# Shaping a minibinder for ribosomal protein uL22

Let's begin with a methionine. It sits on an exposed strand of our target, large ribosomal subunit protein uL22 from Rickettsia bellii, offering a greasy side chain in a neighbourhood full of lysines and arginines.

Here is the target: MVQENKNFATAKAKSIRVSPRKLNLVAAFIRNMKVSEALVQLTFSPKRISKVVKACLQSAVANAENNLGLDIDRLVITNATVGKALVMKRVMPRAKGRATRINKFFSNLYITVTEKEDN

And here is our starting binder, 65 residues long: SALLEILEERRASAQEVIDEVAAGEPYEFYDANDRLITFDEAMEILQGMLEEVEADIEAEEEANQ

Co-folded model of the target and the binder:
């Protein structure tokens, strides 16, 4: 049976110590970009999380090139989604009856790159 | 490699959280579906995260050999 050729590849980065909202700002920023442009933008982004997003994107690109033989110059980020993995919440008592809420998040990032024509 | 460096940071961060939870900080824990879960369930998830990142580190180290 000849396997169907697929024109997309995926990668995931799980258990990232960042809030889903913060991670999604970067994920949304690169969504629908050409991979070449996204890599540049992530490389020069001042945000700490951009390194993790870049590494995940590079993994998806490597999968596309190495496993499927896709043309890197034609790859577009067609999916960049964020999910929650674990949320930890507590209340820390403060002076005068005030309380501080502390939330710690683990988030997941899923990236899909798709080979597209420049039409 | 840049990927190995990022993986090591994720490992260290997961271990730091495990240590904090084991020390008895009074957290409530919620899973991916926003379900309140027990300390034991949360610790199981955290240990699984650590195991997964350690496996990724080992795989990356092997690929770089």
């Amino acid at each position: 049976m000849v396997q169907e050729n697929k024109n997309f590849a995926t990668a995931k980065a799980k258990s990232i110590r960042v809030s889903p909202r913060k991670l999604n700002l970067v994920a949304a920023f690169i969504r629908n970009m050409k991979v070449s442009e996204a890599l540049v933008q992530l490389t020069f982004s001042p945000k700490r999380i951009s390194k993790v997003v870049k590494a995940c994107l590079q993994s998806a690109v490597a999968n596309a090139e190495n496993n499927l033989g896709l043309d890197i110059d034609r790859l577009v980020i067609t999916n960049a989604t964020v999910g929650k993995a674990l949320v930890m919440k507590r209340v820390m008592p403060r002076a005068k009856g005030r309380a501080t809420r502390i939330n710690k998040f683990f988030s997941n990032l899923y990236i899909t790159v798709t080979e597209k024509e420049d039409n | 490699s840049a990927l190995l460096e990022i993986l090591e940071e994720r490992r260290a961060s997961a271990q730091e959280v495990i240590d904090e939870v084991a020390a008895g900080e009074p957290y409530e824990f919620y899973d991916a579906n926003d379900r309140l879960i027990t300390f034991d369930e949360a610790m199981e998830i955290l240990q699984g995260m650590l195991e997964e990142v350690e496996a990724d580190i080992e795989a990356e180290e092997e690929a770089n050999q």

That methionine is target M88, with L86 and F106 nearby. The binder meets this surface with two helices, a short strand and its flanking loops. Every structure and binding effect here is computed rather than measured, and may be mistaken. We compare each variant with the current lead, initially the starting design, and all mutations are in the binder.

## 1. R10I/A32K/I45K

R10I/A32K/I45K ranks about level with the current lead, which stays. In the first helix, position 10 trades a hydrogen bond to the target's K14 backbone for contact with F106. Loop residue K32 adds packing against target A85, while position 45, in the second helix, nearly loses target L86. Gains and losses may cancel.

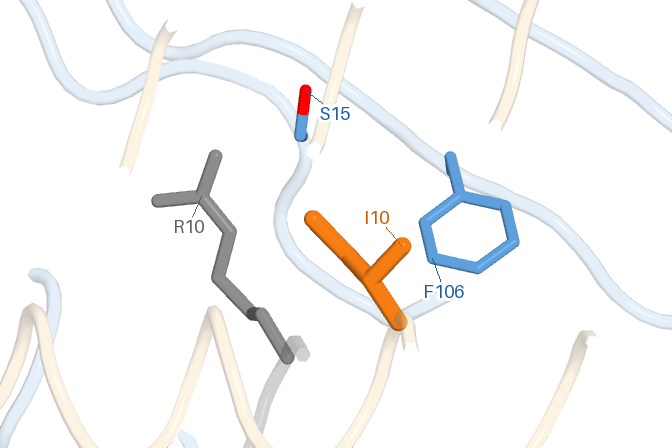
R10I beside target S15 and F106, with the old side chain overlaid in gray, the new one in orange and the target in blue. The close-ups each come from a single predicted structure, whose polar contacts are dashed; the text counts only contacts that most of the models share.

## 2. Y30E/M49N

With Y30E/M49N, predicted affinity decreases. Strand position 30 keeps its backbone hydrogen bond to target V87 and adds a salt bridge to K89. In the second helix, N49 hydrogen-bonds to target S15 but gives up methionine's contact with F106. The new polar interactions may not repay that lost nonpolar packing.

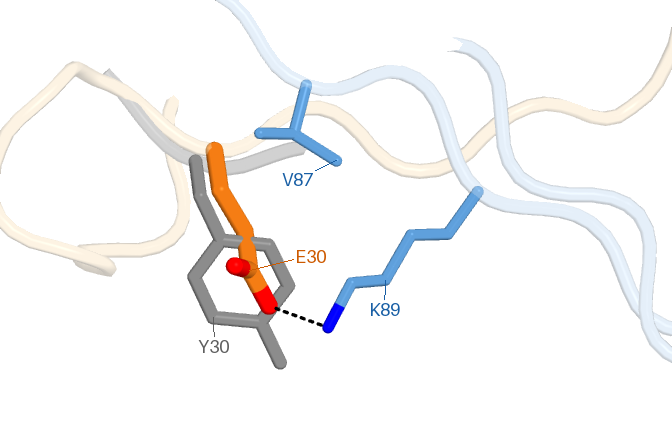
Y30E with target V87 and K89.

## 3. R10T/E25Y

R10T/E25Y leaves the ranking essentially unchanged. T10 lies against target S15 and F106, hydrogen-bonding to the backbone of S15 instead of K14. In the loop, Y25 replaces a salt bridge to target R90 with packing against it. Both look like fair exchanges, though we see only their sum.

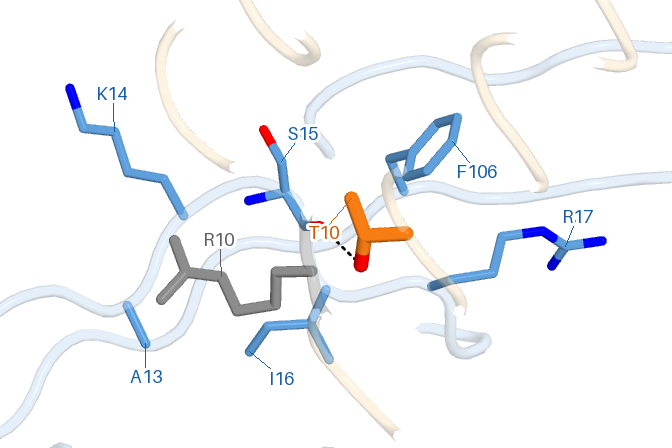
R10T among target A13, K14, S15, I16, R17 and F106.

## 4. R10I/Y27M

R10I/Y27M is predicted to diminish binding sharply. Binder loop residue Y27 rests against target M88, K89, R90 and K104, and hydrogen-bonds to K104, whereas methionine only grazes K89, R90 and V91. I10 meets target S15. Since R10I is tolerated in variant 1, the missing ring is the likelier cause.

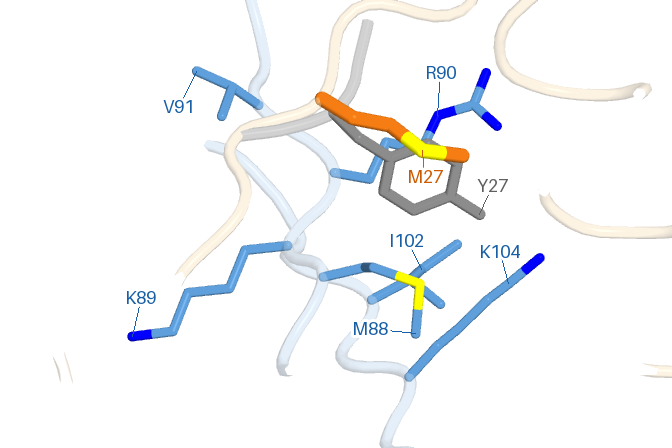
Y27M with target M88, K89, R90, V91, I102 and K104.

## 5. E25Y/E52W

E25Y/E52W ranks far lower. Both aromatic side chains touch the same target partners as before, R90 for position 25 and K14 for position 52 in the second helix, but both salt bridges disappear. Variant 3 accommodates E25Y, so suspicion falls mainly on losing the charge opposite K14.

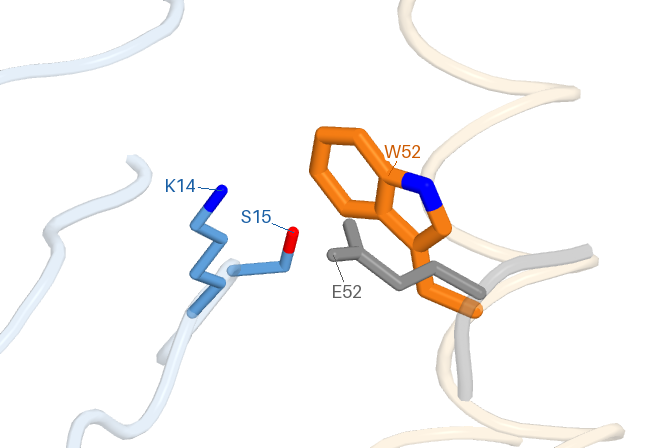
E52W beside target K14 and S15.

## 6. E28W/E52W

E28W/E52W is expected to hurt binding. Strand position 28 holds target K89 through the backbone, which tryptophan can also do. W52 again lies against target K14 without a salt bridge, strengthening our inference that an acid belongs there.

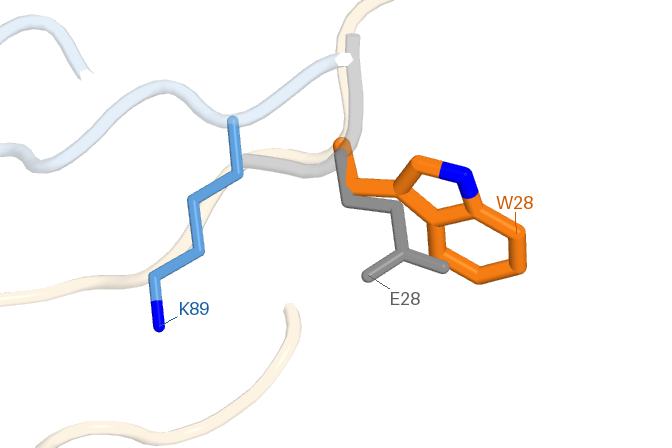
E28W with target K89.

## 7. E20W/P26Q/Y27D

E20W/P26Q/Y27D is far inferior by the score. In the first helix, W20 contacts target R90 and K104 but forfeits the salt bridge to K104. Loop position 26 stays peripheral. D27 pairs with target R90 while abandoning M88, K89 and K104. Charge pairing may be a poor substitute for tyrosine's broad surface, although the mutations cannot be separated.

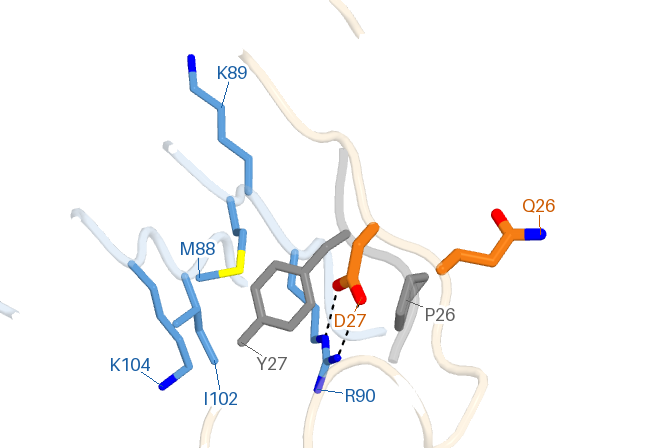
Y27D and P26Q with target M88, K89, R90, I102 and K104.

## 8. R10I/A32K

R10I/A32K is predicted to boost binding and becomes the current lead. I10 exchanges the hydrogen bond to target K14 for packing against S15, and binder I6 reaches target A55. K32 loses its position's backbone bond to target A85, so the contacts explain the gain only partly.

Now recall variant 1, which differs only by I45K. That lysine erases the advantage, plausibly because target L86 prefers a nonpolar neighbour.

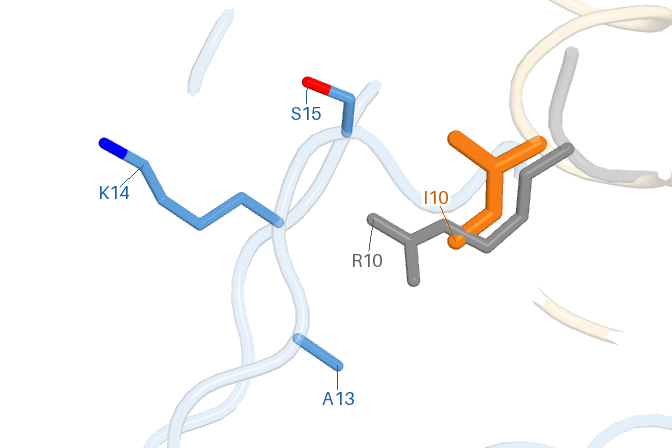
R10I beside target A13, K14 and S15.

## 9. E20T/E25Q/E28D

E20T/E25Q/E28D ranks lower than our new lead. T20 and Q25 are uncharged, and the salt bridges to target K104 and R90 go. D28 preserves the backbone bond to target K89. On such a basic surface, the two lost charges are the natural explanation.

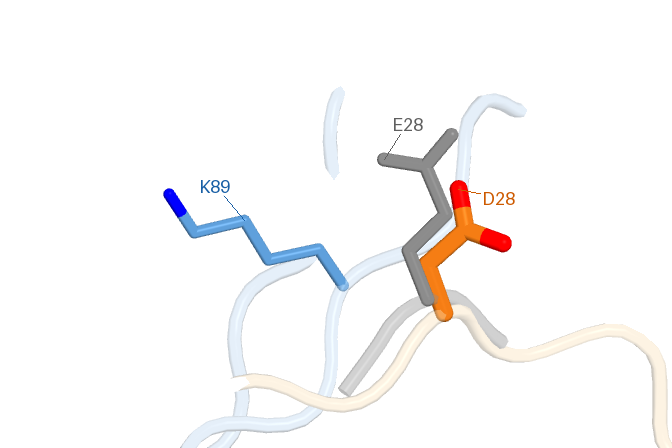
E28D with target K89.

## 10. I10N/A14V/D34G/F39N

Predicted affinity decreases with I10N/A14V/D34G/F39N. N10 hydrogen-bonds to the target's K14 backbone, and V14, a helical turn along, reaches target F106. However, G34 removes a loop salt bridge to target K84. Position 39 has no lasting target contact either way, so any effect there may act through the binder's own fold.

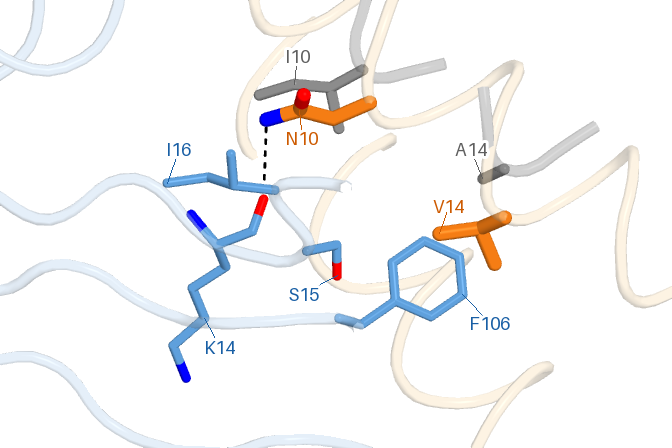
I10N and A14V with target K14, S15, I16 and F106.

## 11. S13Q/V17L

S13Q/V17L ranks slightly lower. Both larger first-helix residues keep their target partners, R17 for Q13 and R17, M88 and F106 for L17, which also adds K104. Meanwhile, binder V21 loses target M88. Perhaps the extra bulk nudges the helix, but the contacts offer no firm explanation.

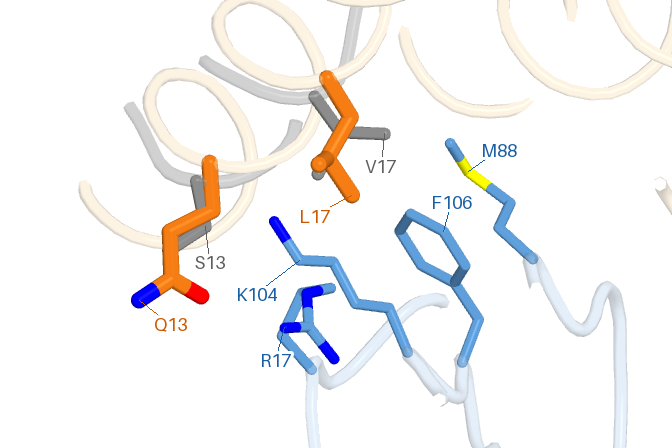
V17L and S13Q with target R17, M88, K104 and F106.

## 12. I10K/E20N/M49N

I10K/E20N/M49N is expected to hurt binding substantially. K10 hydrogen-bonds to the target's K14 backbone but brings positive charge to a basic region. N20 drops the salt bridge to target K104, although binder E16 picks one up, and N49 leaves target A85 and F106. Several costs probably accumulate.

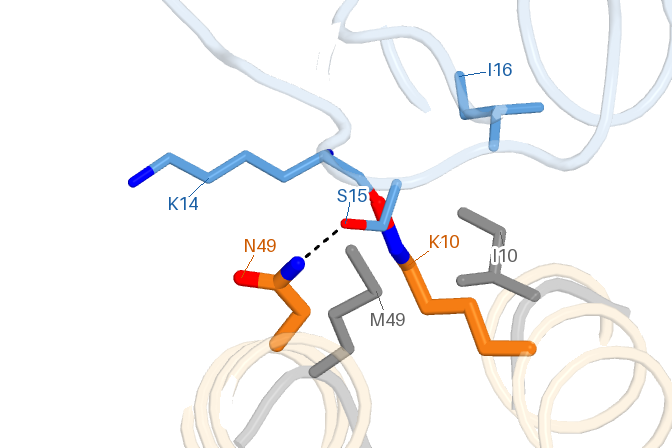
M49N and I10K with target K14, S15 and I16, the old binder overlaid on the new pose.

## 13. I6V/Y27F/F29P

I6V/Y27F/F29P is superior by the score, and we carry all three mutations forward. V6 still meets target K51, V52 and A55. F27 lacks the hydrogen bond but keeps a ring against target M88, R90 and K104, while P29 maintains the strand's contact with M88. Binder E9 gains a salt bridge to target K51. That bridge, or a backbone stiffened by proline, might contribute, but no single mutation can claim the credit.

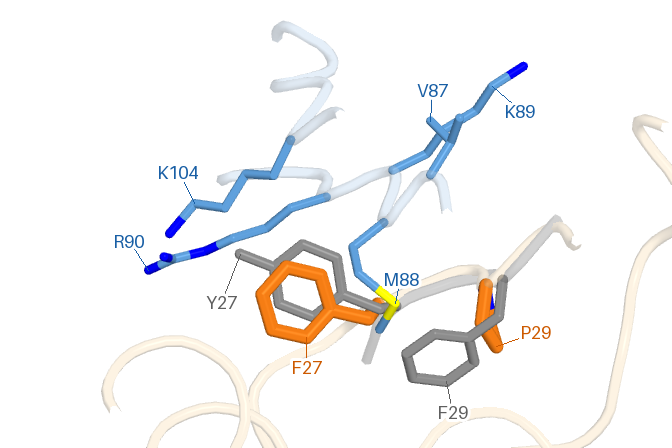
Y27F and F29P with target V87, M88, K89, R90 and K104.

## 14. V21L/F27V/I45L

With V21L/F27V/I45L, predicted affinity decreases steeply. L21 gains contact with target M88, but the small V27 no longer reaches target K104, and L45 slips away from target L86. All three positions remain nonpolar, which suggests that size and shape matter too.

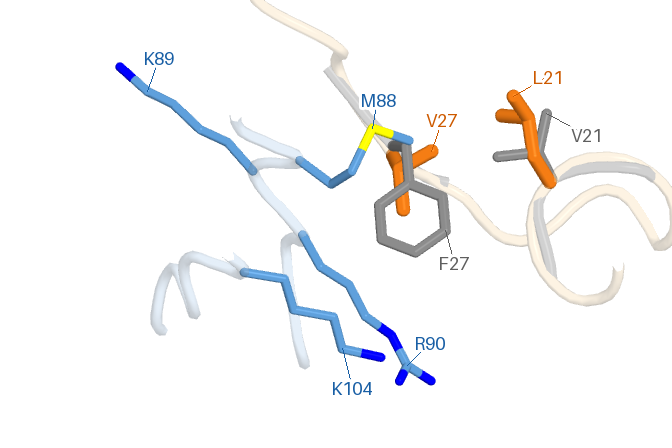
F27V and V21L with target M88, K89, R90 and K104.

## 15. E25Y/F39L

E25Y/F39L makes no appreciable difference to the ranking, so the current lead stands. Y25 again swaps a salt bridge for packing against target R90, and L39 merely brushes target M88. Arginine's flat, charged end seems to accept either an acid or a ring from position 25.

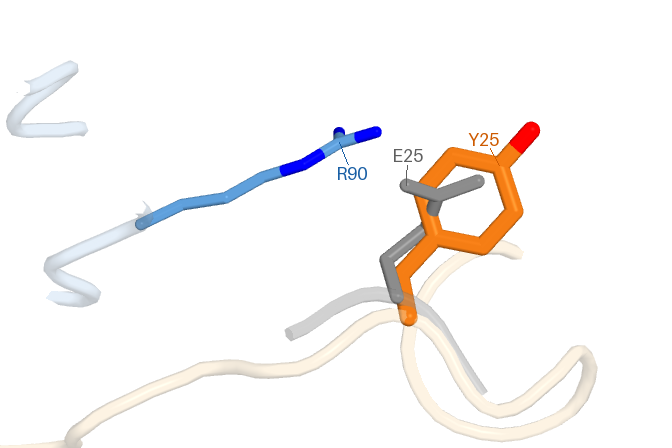
E25Y beside target R90.

## 16. L3M/I10T/A14I/F27Y

L3M/I10T/A14I/F27Y ranks slightly higher and takes over as the current lead. M3 reaches target C56, T10 stays against target S15, and I14 settles onto target F106, which alanine hardly reaches. Y27 recovers its hydrogen bond to target K104 and its contact with K89. Fuller packing may explain the modest gain, though the individual contributions are unresolved.

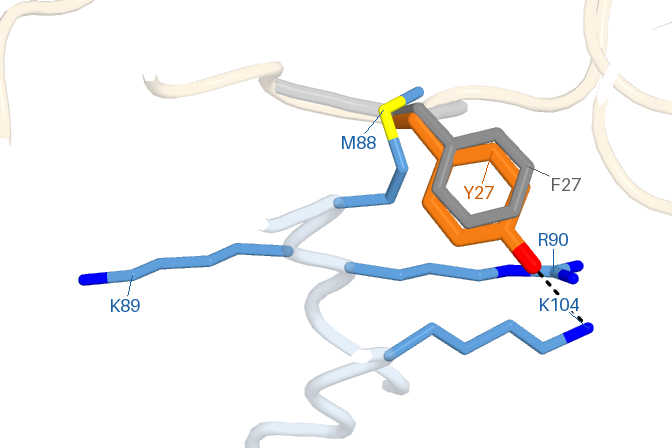
F27Y with target M88, K89, R90 and K104.

## 17. T10D/E20K/D34E/E52W

T10D/E20K/D34E/E52W is predicted to diminish binding greatly. D10 finds a salt bridge to target R48, and E34 preserves the one to target K84. But K20 puts a positive charge beside target K104, and W52 surrenders salt bridges to target K12 and K14. Repulsion and lost pairing probably outweigh the new bridge.

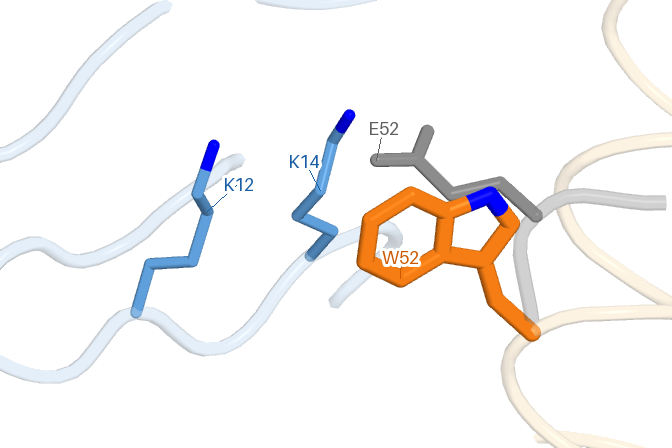
E52W beside target K12 and K14.

## What this target wants

Our best design is variant 16, which ranks far higher than the start and differs from it by L3M/I6V/R10T/A14I/F29P/A32K.

Here is its sequence: SAMLEVLEETRASIQEVIDEVAAGEPYEPYDKNDRLITFDEAMEILQGMLEEVEADIEAEEEANQ

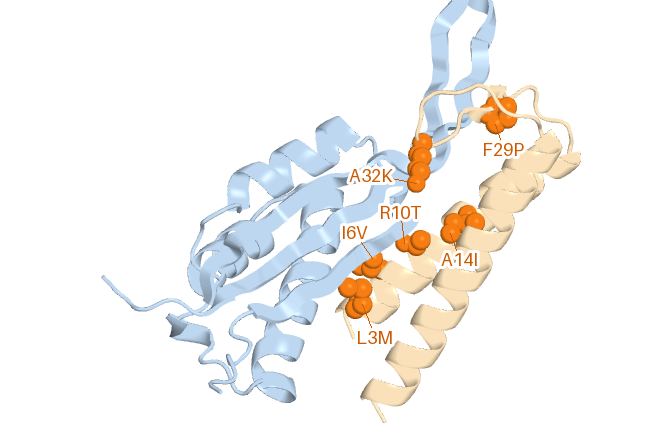
The final complex, with the target pale blue, the binder pale orange and side chains that differ from the start as orange spheres.

So what do the predictions favor? Around target M88, they favor an aromatic ring at binder position 27, either tyrosine or phenylalanine, next to a strand whose positions 28 and 30 pair with the backbone of target K89 and V87. They also favor nonpolar cover for target L86, M88 and F106, supplied by binder I14, V17, P29, I45, L46 and M49.

Around that core, they favor acids facing the target's lysines, especially binder E20 opposite K104 and binder E52 opposite K12 and K14. Position 10 accommodates isoleucine or threonine, and position 25 glutamate or tyrosine.

Because the mutations come in groups, most of these lessons remain inferences. Still, the predictions argue against removing the ring at 27, placing lysine at 45 or asparagine at 49, and neutralizing the acids at 20 and 52 or reversing the charge at 20.